A methionine at the end of a helix sits at the center of this site, a greasy, flexible side chain with a proline and a second methionine close by and acidic residues around the edges. It belongs to the cation transporter dimerization domain-containing protein of an uncultured Pseudoalteromonas species. Every structure and every binding outcome below is calculated; none has been measured.

Target sequence: LMDKELPDEEKQSIFDIAKMHPDVHGVHGIRTRQGGKIKFIQMHLELDDDLSLIRAHNVADEVEKMIVDCFESEVDILIHLDPLSVVVKH

Starting binder, a minibinder of 94 residues: HLIEKMEKIVKLLMKLAIKIYKIMQNKIKKLVDKIVANMPGLSEKEKNKIRKRLYKEYLYILWSAFKKVMKKIVKLKKAVKKLKKKAKKKKKKQ

A model of the two together, with the target as the first chain:
């Protein structure tokens, strides 16, 4: 049996926090698991094609910091950045 | 225990702040729609472009304010954590 997904309430909070950022147009591929005391969170942030690398990094950094601040336990967050043109199914 | 109640209050404050942010996001969208609807002499394409720009600009203001609020809540969270550590050390000495 694999590690358990986080409760739906926590998954919704992760989505809400990530979507709150003004430069985040969408969030998808949220995968979570609880590995002992550590919560593992993976997600894709959908960003404008024209953001500079520095600005895109800062967006990811701000989202990560906000999620860390909202969680009591230790979190390990992996953020993938997807330009809108790469998110082809819209 | 009092410390556990304080931890619950911190969690509730964070949830409330997120809920208020979502409400404000929706209100900003409606405000921008109203502002743009009142602009004379613009095509619908031009209105849509301005709508997107204004929405993002107001969202930056909201996000900046939200970061300040979260900073204060995190300060409270850290203060509660400090009290928890002191209580554990005092219990160990006894």
């Amino acid at each position: 049996l694999m590690d358990k997904e986080l409760p739906d309430e926590e998954k919704q909070s992760i989505f809400d926090i990530a979507k709150m950022h003004p430069d985040v147009h969408g969030v998808h591929g949220i995968r979570t698991r609880q590995g002992g005391k550590i919560k593992f969170i993976q997600m894709h942030l959908e960003l404008d094609d024209d953001l500079s690398l520095i600005r895109a990094h800062n967006v990811a950094d701000e989202v990560e910091k906000m999620i860390v601040d909202c969680f009591e336990s230790e979190v390990d967050i992996l953020i993938h950045l997807d330009p809108l043109s790469v998110v082809v199914k819209h | 225990h009092l410390i556990e109640k304080m931890e619950k209050i911190v969690k509730l404050l964070m949830k409330l702040a997120i809920k208020i942010y979502k409400i404000m996001q929706n209100k900003i969208k409606k405000l921008v729609d109203k502002i743009v609807a009142n602009m004379p002499g613009l095509s619908e394409k031009e209105k849509n472009k301005i709508r997107k720009r204004l929405y993002k600009e107001y969202l930056y203001i909201l996000w900046s304010a939200f970061k300040k609020v979260m900073k204060k809540i995190v300060k409270l969270k850290k203060a509660v954590k400090k009290l928890k550590k002191k209580a554990k050390k005092k219990k160990k000495k006894q």

The methionine is target Met20, its neighbors target Pro22 and Met66. In the starting model, two binder helices cover them. Helix 1 brings Met14, Ile18, Tyr21 and Lys22; helix 2 brings Leu59, Tyr60, Trp63, Phe66 and Met70. Binder lysines reach the acidic rim, which includes target Asp16, Asp23, Asp48, Glu62 and Glu72. This starting design is the first incumbent.

## Variant 1: positions 14 and 63

Entry for the methionine 14 to phenylalanine, tryptophan 63 to serine variant. Verdict: a much impaired binder, by prediction. In the incumbent, Met14 on helix 1 touches target Cys70, while Trp63 on helix 2 covers target Met20, His21, Pro22 and Met66 and hydrogen-bonds to Glu62. The variant yields no reliable placement, so its new contacts cannot be read. Serine is probably too small to replace tryptophan's broad surface, though phenylalanine 14 may contribute. The starting design remains the incumbent.

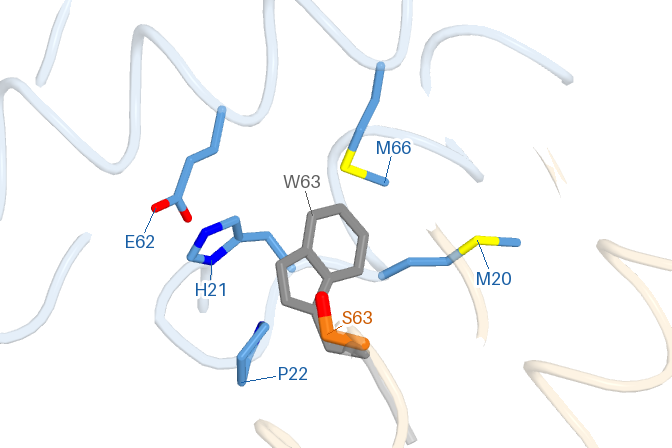
Tryptophan 63 to serine, with the old side chain in gray, the new one in orange and target residues Met20, His21, Pro22, Glu62 and Met66 in blue. Dashes in these pictures mark polar contacts in a single prediction; the discussion ignores those that don't recur across predictions.

## Variant 2: positions 22, 25 and 77

The variant with lysine 22 to threonine, glutamine 25 to glutamate and lysine 77 to leucine is predicted to engage the target much less strongly than the incumbent does. Lys22 had paired its charge with target Asp16; Thr22 makes no lasting contact, and neither does Glu25. On helix 2, Lys77 had hydrogen-bonded to the backbone of target Asp69 and Phe71, whereas Leu77 rests against Glu72. Lost polar contacts at the acidic rim are a likely cause, but the three mutations cannot be separated. The incumbent stays.

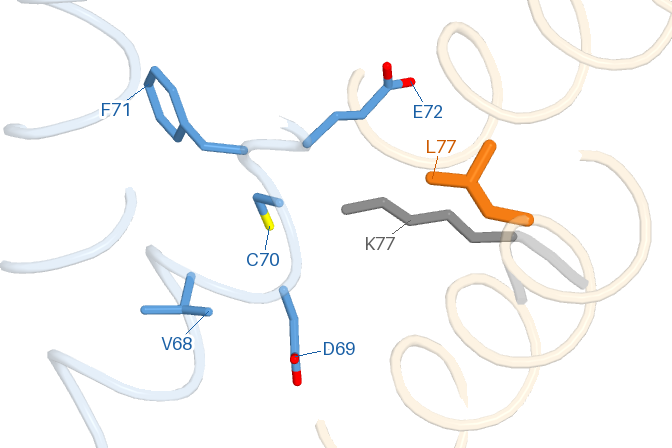
Lysine 77 to leucine, shown with target residues Val68, Asp69, Cys70, Phe71 and Glu72.

## Variant 3: positions 14, 22 and 66

Mutant methionine 14 to isoleucine, lysine 22 to methionine, phenylalanine 66 to leucine: predicted target binding is enhanced. Ile14 keeps the contact with target Cys70. Met22 gives up the charge pair with Asp16 and instead lies against target Met20. Leu66 keeps Met66 but loses the Met20 contact that Phe66 had, and binder Met70 now also touches Asp69. A nonpolar residue 22 plausibly suits Met20, though no single mutation can claim the gain. All three are carried forward in the new incumbent.

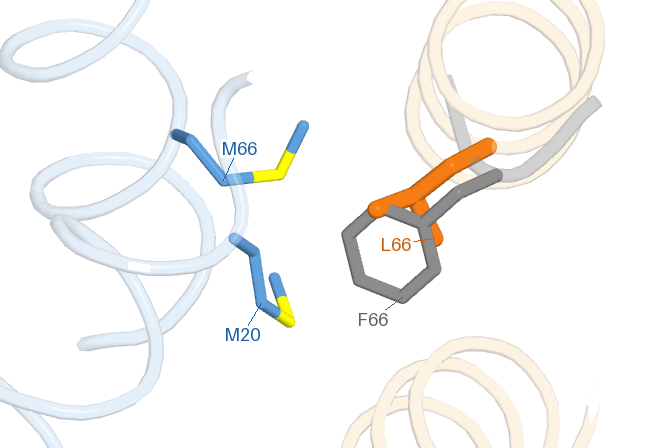
Phenylalanine 66 to leucine, shown with target residues Met20 and Met66.

## Variant 4: positions 11 and 74

Lysine 11 to methionine with valine 74 to leucine appears, in the model, to impair binding to the target. Lys11, on helix 1, had both touched target Glu72 and paired with its charge; Met11 keeps only the touch. Leu74, on helix 2, stays against Asp69 just as Val74 did. The lost charge pair is the likelier reason, since methionine cannot neutralize a glutamate. The incumbent stays.

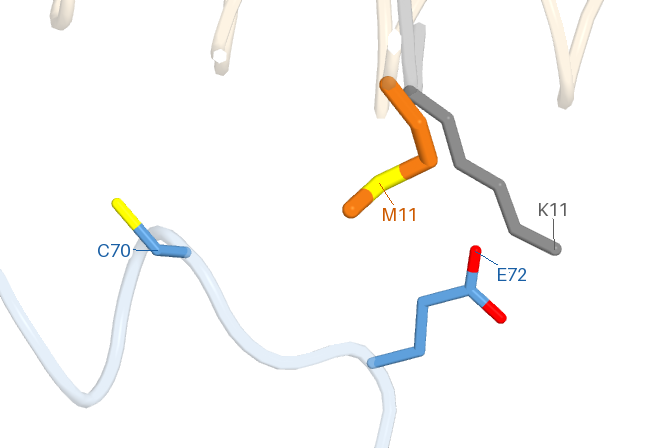
Lysine 11 to methionine, shown with target residues Cys70 and Glu72.

## Variant 5: positions 59, 60 and 77

On this prediction, leucine 59 to lysine, tyrosine 60 to arginine and lysine 77 to arginine together would make binding no different. Lys59 still covers target Pro22 and adds Met20, with hydrogen bonds to the backbone of Lys19, His21 and Val24. Arg60 keeps Pro22 but loses tyrosine's hydrogen bonds to Asp23 and Arg55. Arg77 keeps the backbone of Asp69, loses that of Phe71 and touches Glu72. Elsewhere, binder Tyr21 loses its Met20 contacts. Gains and losses may simply offset each other. The incumbent stays.

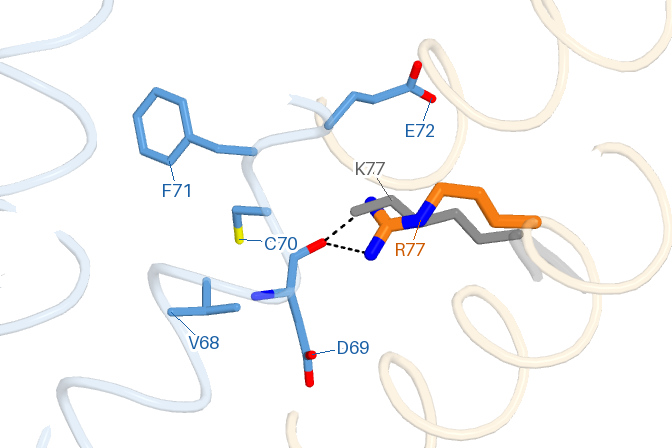
Lysine 77 to arginine, shown with target residues Val68, Asp69, Cys70, Phe71 and Glu72.

## Variant 6: positions 52, 56 and 67

Predicted binding of the target after lysine 52 to arginine, lysine 56 to serine and lysine 67 to methionine remains comparable. Lys52 had no lasting contact; Arg52 touches target His25 and Leu84 and pairs with Asp48. Ser56 trades lysine's charge pairs with Asp23 and Asp48 for a hydrogen bond to Asp23. Met67 touches Glu62 but cannot pair with its charge, as Lys67 did. That loss may cancel what Arg52 brings. The incumbent stays.

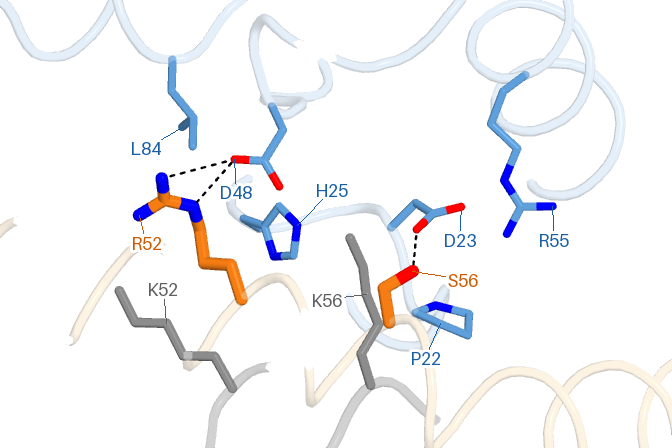
Lysine 56 to serine and lysine 52 to arginine, shown with target residues Pro22, Asp23, His25, Asp48, Arg55 and Leu84.

## Variant 7: positions 21, 60 and 63

Entry for the tyrosine 21 to phenylalanine, tyrosine 60 to asparagine, tryptophan 63 to arginine variant. Verdict: a much impaired binder, by prediction. The incumbent's Tyr21 touches target Met20 and hydrogen-bonds to its backbone, Tyr60 serves Pro22, Asp23 and Arg55, and Trp63 spans the central patch. No dependable pose emerges for the variant. Arginine carries charge into a largely nonpolar spot, a plausible fault, but three mutations share the result. The incumbent stays.

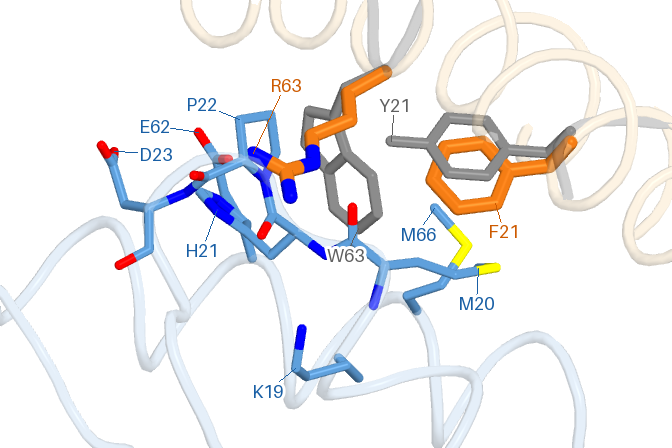
Tryptophan 63 to arginine and tyrosine 21 to phenylalanine, laid onto the earlier design's pose, with target residues Lys19, Met20, His21, Pro22, Asp23, Glu62 and Met66.

## Variant 8: positions 21, 25 and 56

The variant with tyrosine 21 to glutamate, glutamine 25 to glutamate and lysine 56 to phenylalanine is predicted to engage the target much less strongly than the incumbent does. Tyr21 had lain on target Met20, Gln25 had only grazed Lys19 and Met20, and Lys56 had paired with Asp23 and Asp48. The variant's pose is too uncertain to show what replaces them. Phe56 cannot answer those two aspartates' charge, which may be part of the loss. The incumbent stays.

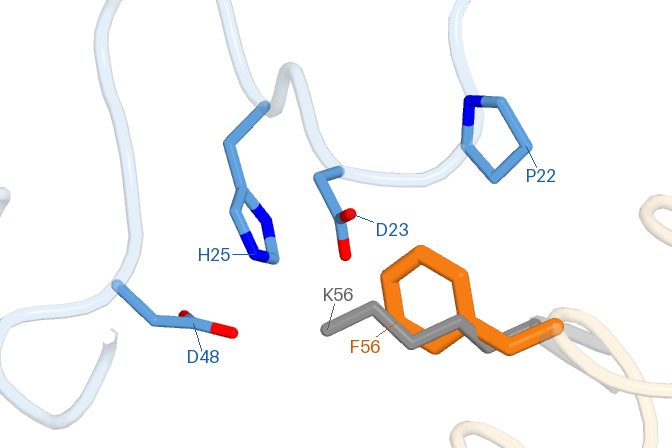
Lysine 56 to phenylalanine, laid onto the earlier design's pose, with target residues Pro22, Asp23, His25 and Asp48.

## Variant 9: positions 56, 74 and 77

Mutant lysine 56 to arginine, valine 74 to leucine, lysine 77 to glutamate: predicted target binding is greatly diminished. Arg56 keeps the charge pair with target Asp23 but loses Asp48 and sits near Arg55, a like charge. Leu74 still touches Asp69. Glu77 loses Lys77's hydrogen bonds to the backbone of Asp69 and Phe71 and lies near Glu72, again like against like. Charge repulsion is a reasonable explanation, at either position or both. The incumbent stays.

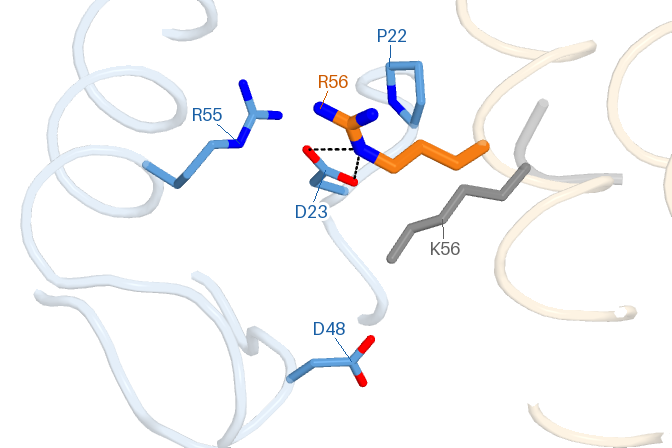
Lysine 56 to arginine, shown with target residues Pro22, Asp23, Asp48 and Arg55.

## Variant 10: positions 56 and 59

Lysine 56 to serine with leucine 59 to alanine appears, in the model, to impair binding to the target. Ser56 makes no lasting contact here, so the charge pairs with target Asp23 and Asp48 vanish. Ala59 still touches Pro22, but with a smaller side chain than Leu59. With nothing replacing the lost charge pairs, a weaker interface is unsurprising, though alanine may share the blame. The incumbent stays.

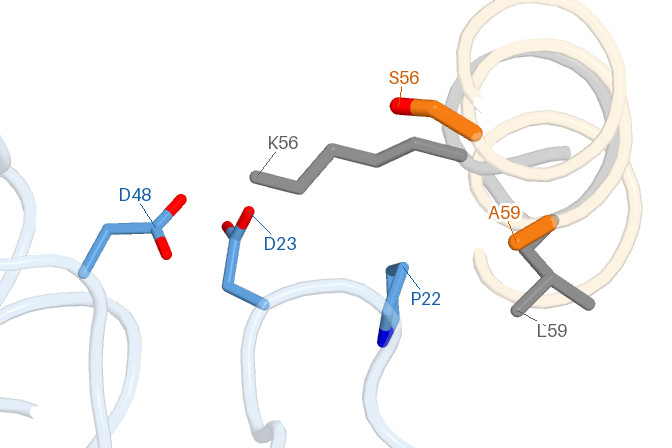
Lysine 56 to serine and leucine 59 to alanine, shown with target residues Pro22, Asp23 and Asp48.

## Variant 11: positions 63, 67 and 70

On this prediction, tryptophan 63 to threonine, lysine 67 to tyrosine and methionine 70 to valine together would make binding much weaker. In the incumbent, Trp63 covers target Met20, His21, Pro22, Glu62 and Met66, Lys67 pairs with Glu62, and Met70 touches Met66 and Asp69. The variant has no trustworthy pose. Threonine, like serine before it, offers far less surface than tryptophan, a probable but unisolated cause. The incumbent stays.

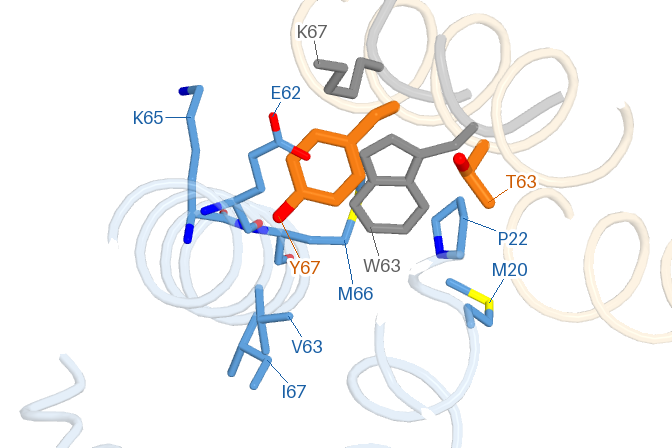
Tryptophan 63 to threonine and lysine 67 to tyrosine, laid onto the earlier design's pose, with target residues Met20, Pro22, Glu62, Val63, Lys65, Met66 and Ile67.

## Variant 12: positions 70 and 74

Predicted binding of the target after methionine 70 to phenylalanine and valine 74 to isoleucine deteriorates. Phe70 keeps target Met66 and exchanges Asp69 for Cys70; Ile74 stays on Asp69. Binder Leu66 even gains a contact with Met20. These contacts do not explain the decline. The incumbent stays.

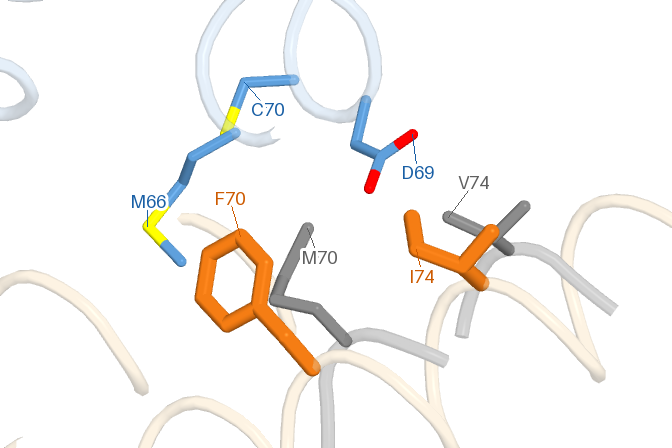
Methionine 70 to phenylalanine and valine 74 to isoleucine, shown with target residues Met66, Asp69 and Cys70.

## Variant 13: positions 14 and 60

Entry for the isoleucine 14 to lysine, tyrosine 60 to glutamine variant. Verdict: an impaired binder, by prediction. Lys14 still touches target Cys70 and adds a charge pair with Glu72 and a hydrogen bond to the backbone of Asp69. Gln60 keeps Pro22 but loses Tyr60's hydrogen bonds to Asp23 and Arg55. Binder Lys77 shifts from backbone hydrogen bonds to Glu72. Placing a charge beside Cys70 may cost more than the new pairing returns, but glutamine 60 could matter too. The incumbent stays.

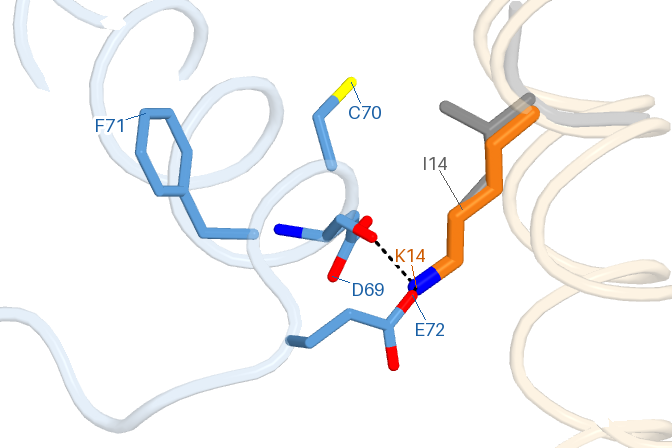
Isoleucine 14 to lysine, shown with target residues Asp69, Cys70, Phe71 and Glu72.

## Variant 14: positions 52 and 56

The variant with lysine 52 to arginine and lysine 56 to serine is predicted to engage the target more strongly than the incumbent does. Arg52 touches target His25, Asp48 and Leu84 and pairs with Asp48's charge; Ser56 hydrogen-bonds to Asp23. Binder Gln25 gains hydrogen bonds to the backbone of Lys19 and Met20. Arg52 plausibly takes over the Asp48 pairing that Lys56 gives up. Variant 6 carried this same pair plus methionine 67 and showed no gain, which favors keeping Lys67. Both mutations are carried forward in the new incumbent.

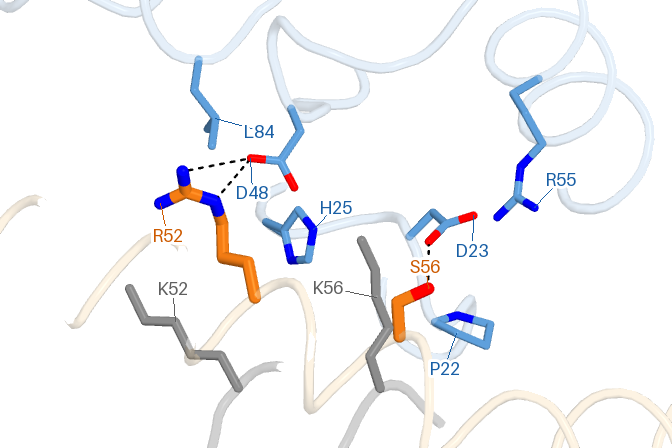
Lysine 56 to serine and lysine 52 to arginine, in the two-mutation variant, shown with target residues Pro22, Asp23, His25, Asp48, Arg55 and Leu84.

## Variant 15: positions 7 and 37

Mutant glutamate 7 to arginine, alanine 37 to asparagine: predicted target binding is preserved. Both positions lie on helix 1, and neither had a lasting contact. Arg7 now pairs with target Glu72, while Asn37 still reaches nothing. Glu72 already has binder Lys11 against it, so another positive charge may add little. The incumbent stays.

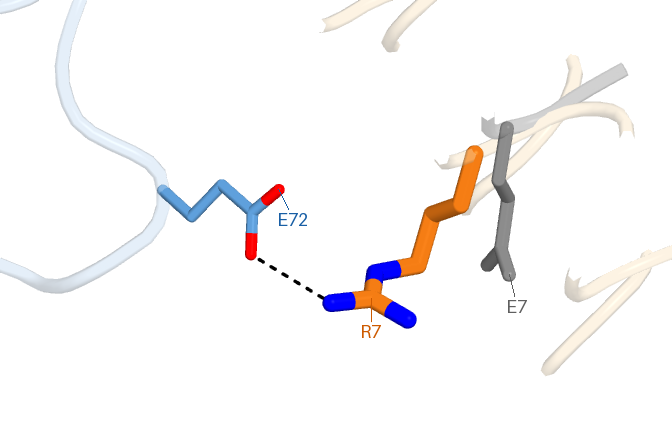
Glutamate 7 to arginine, shown with target residue Glu72.

## Variant 16: positions 29, 49 and 52

Lysine 29 to methionine, lysine 49 to glutamate and arginine 52 to glutamine together appear, in the model, to impair binding to the target. Met29 removes a like charge near target Lys19 but gains no contact. Glu49 loses Lys49's charge pair with Asp50, and Gln52 only grazes His25, losing Asp48 and Leu84. The missing positive charges opposite two aspartates probably outweigh any relief at Lys19. The incumbent stays.

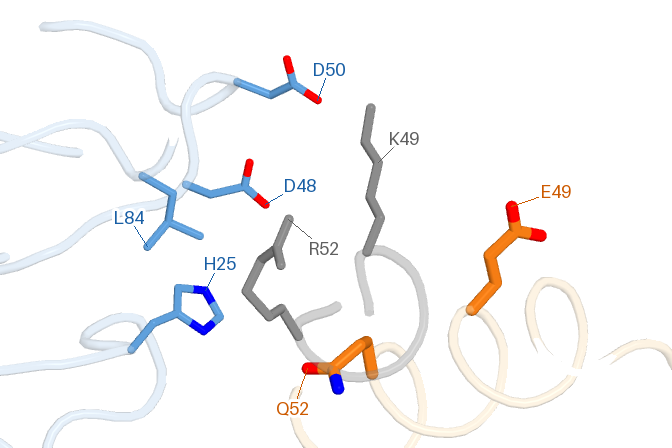
Arginine 52 to glutamine and lysine 49 to glutamate, shown with target residues His25, Asp48, Asp50 and Leu84.

## The final incumbent

The best design overall is the one from variant 14, predicted to bind better than the start. It carries isoleucine 14, methionine 22, arginine 52, serine 56 and leucine 66.

Final binder: HLIEKMEKIVKLLIKLAIKIYMIMQNKIKKLVDKIVANMPGLSEKEKNKIRRRLYSEYLYILWSALKKVMKKIVKLKKAVKKLKKKAKKKKKKQ

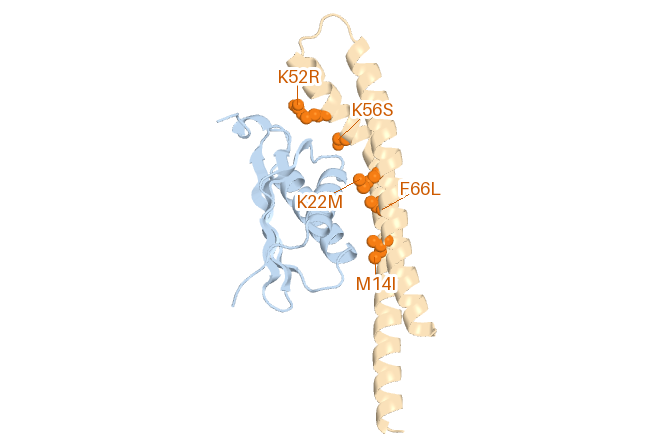
The whole final complex, target in pale blue and binder in pale orange, with the side chains that differ from the start as orange spheres.

## What this target wants from a binder

The predictions favor a nonpolar center. Binder position 63 carries the most contacts and wants tryptophan: serine, arginine and threonine each appear in variants that lose a reliable pose, though never alone. Around it, the favored set is Ile14 at target Cys70, Met22 and Tyr21 at Met20, Leu59 at Pro22, and Leu66 and Met70 at Met66. Position 59 has some latitude, since lysine appears there without a net loss.

The rim wants positive charge facing acid: Lys11 near Glu72, Lys49 at Asp50, Arg52 at Asp48 and Lys67 at Glu62. Serine 56 looks acceptable when Arg52 is present. At position 77, lysine or arginine looks safer than leucine or glutamate.

What to avoid, on these predictions, is a small or charged residue at 63, glutamate at 21 or 77, and the loss of positive charge opposite the aspartates. Bulkier replacements for Val74 bring no visible benefit, but they are never tested alone. Most of these lessons come from combined mutations, so they are leads to test one at a time.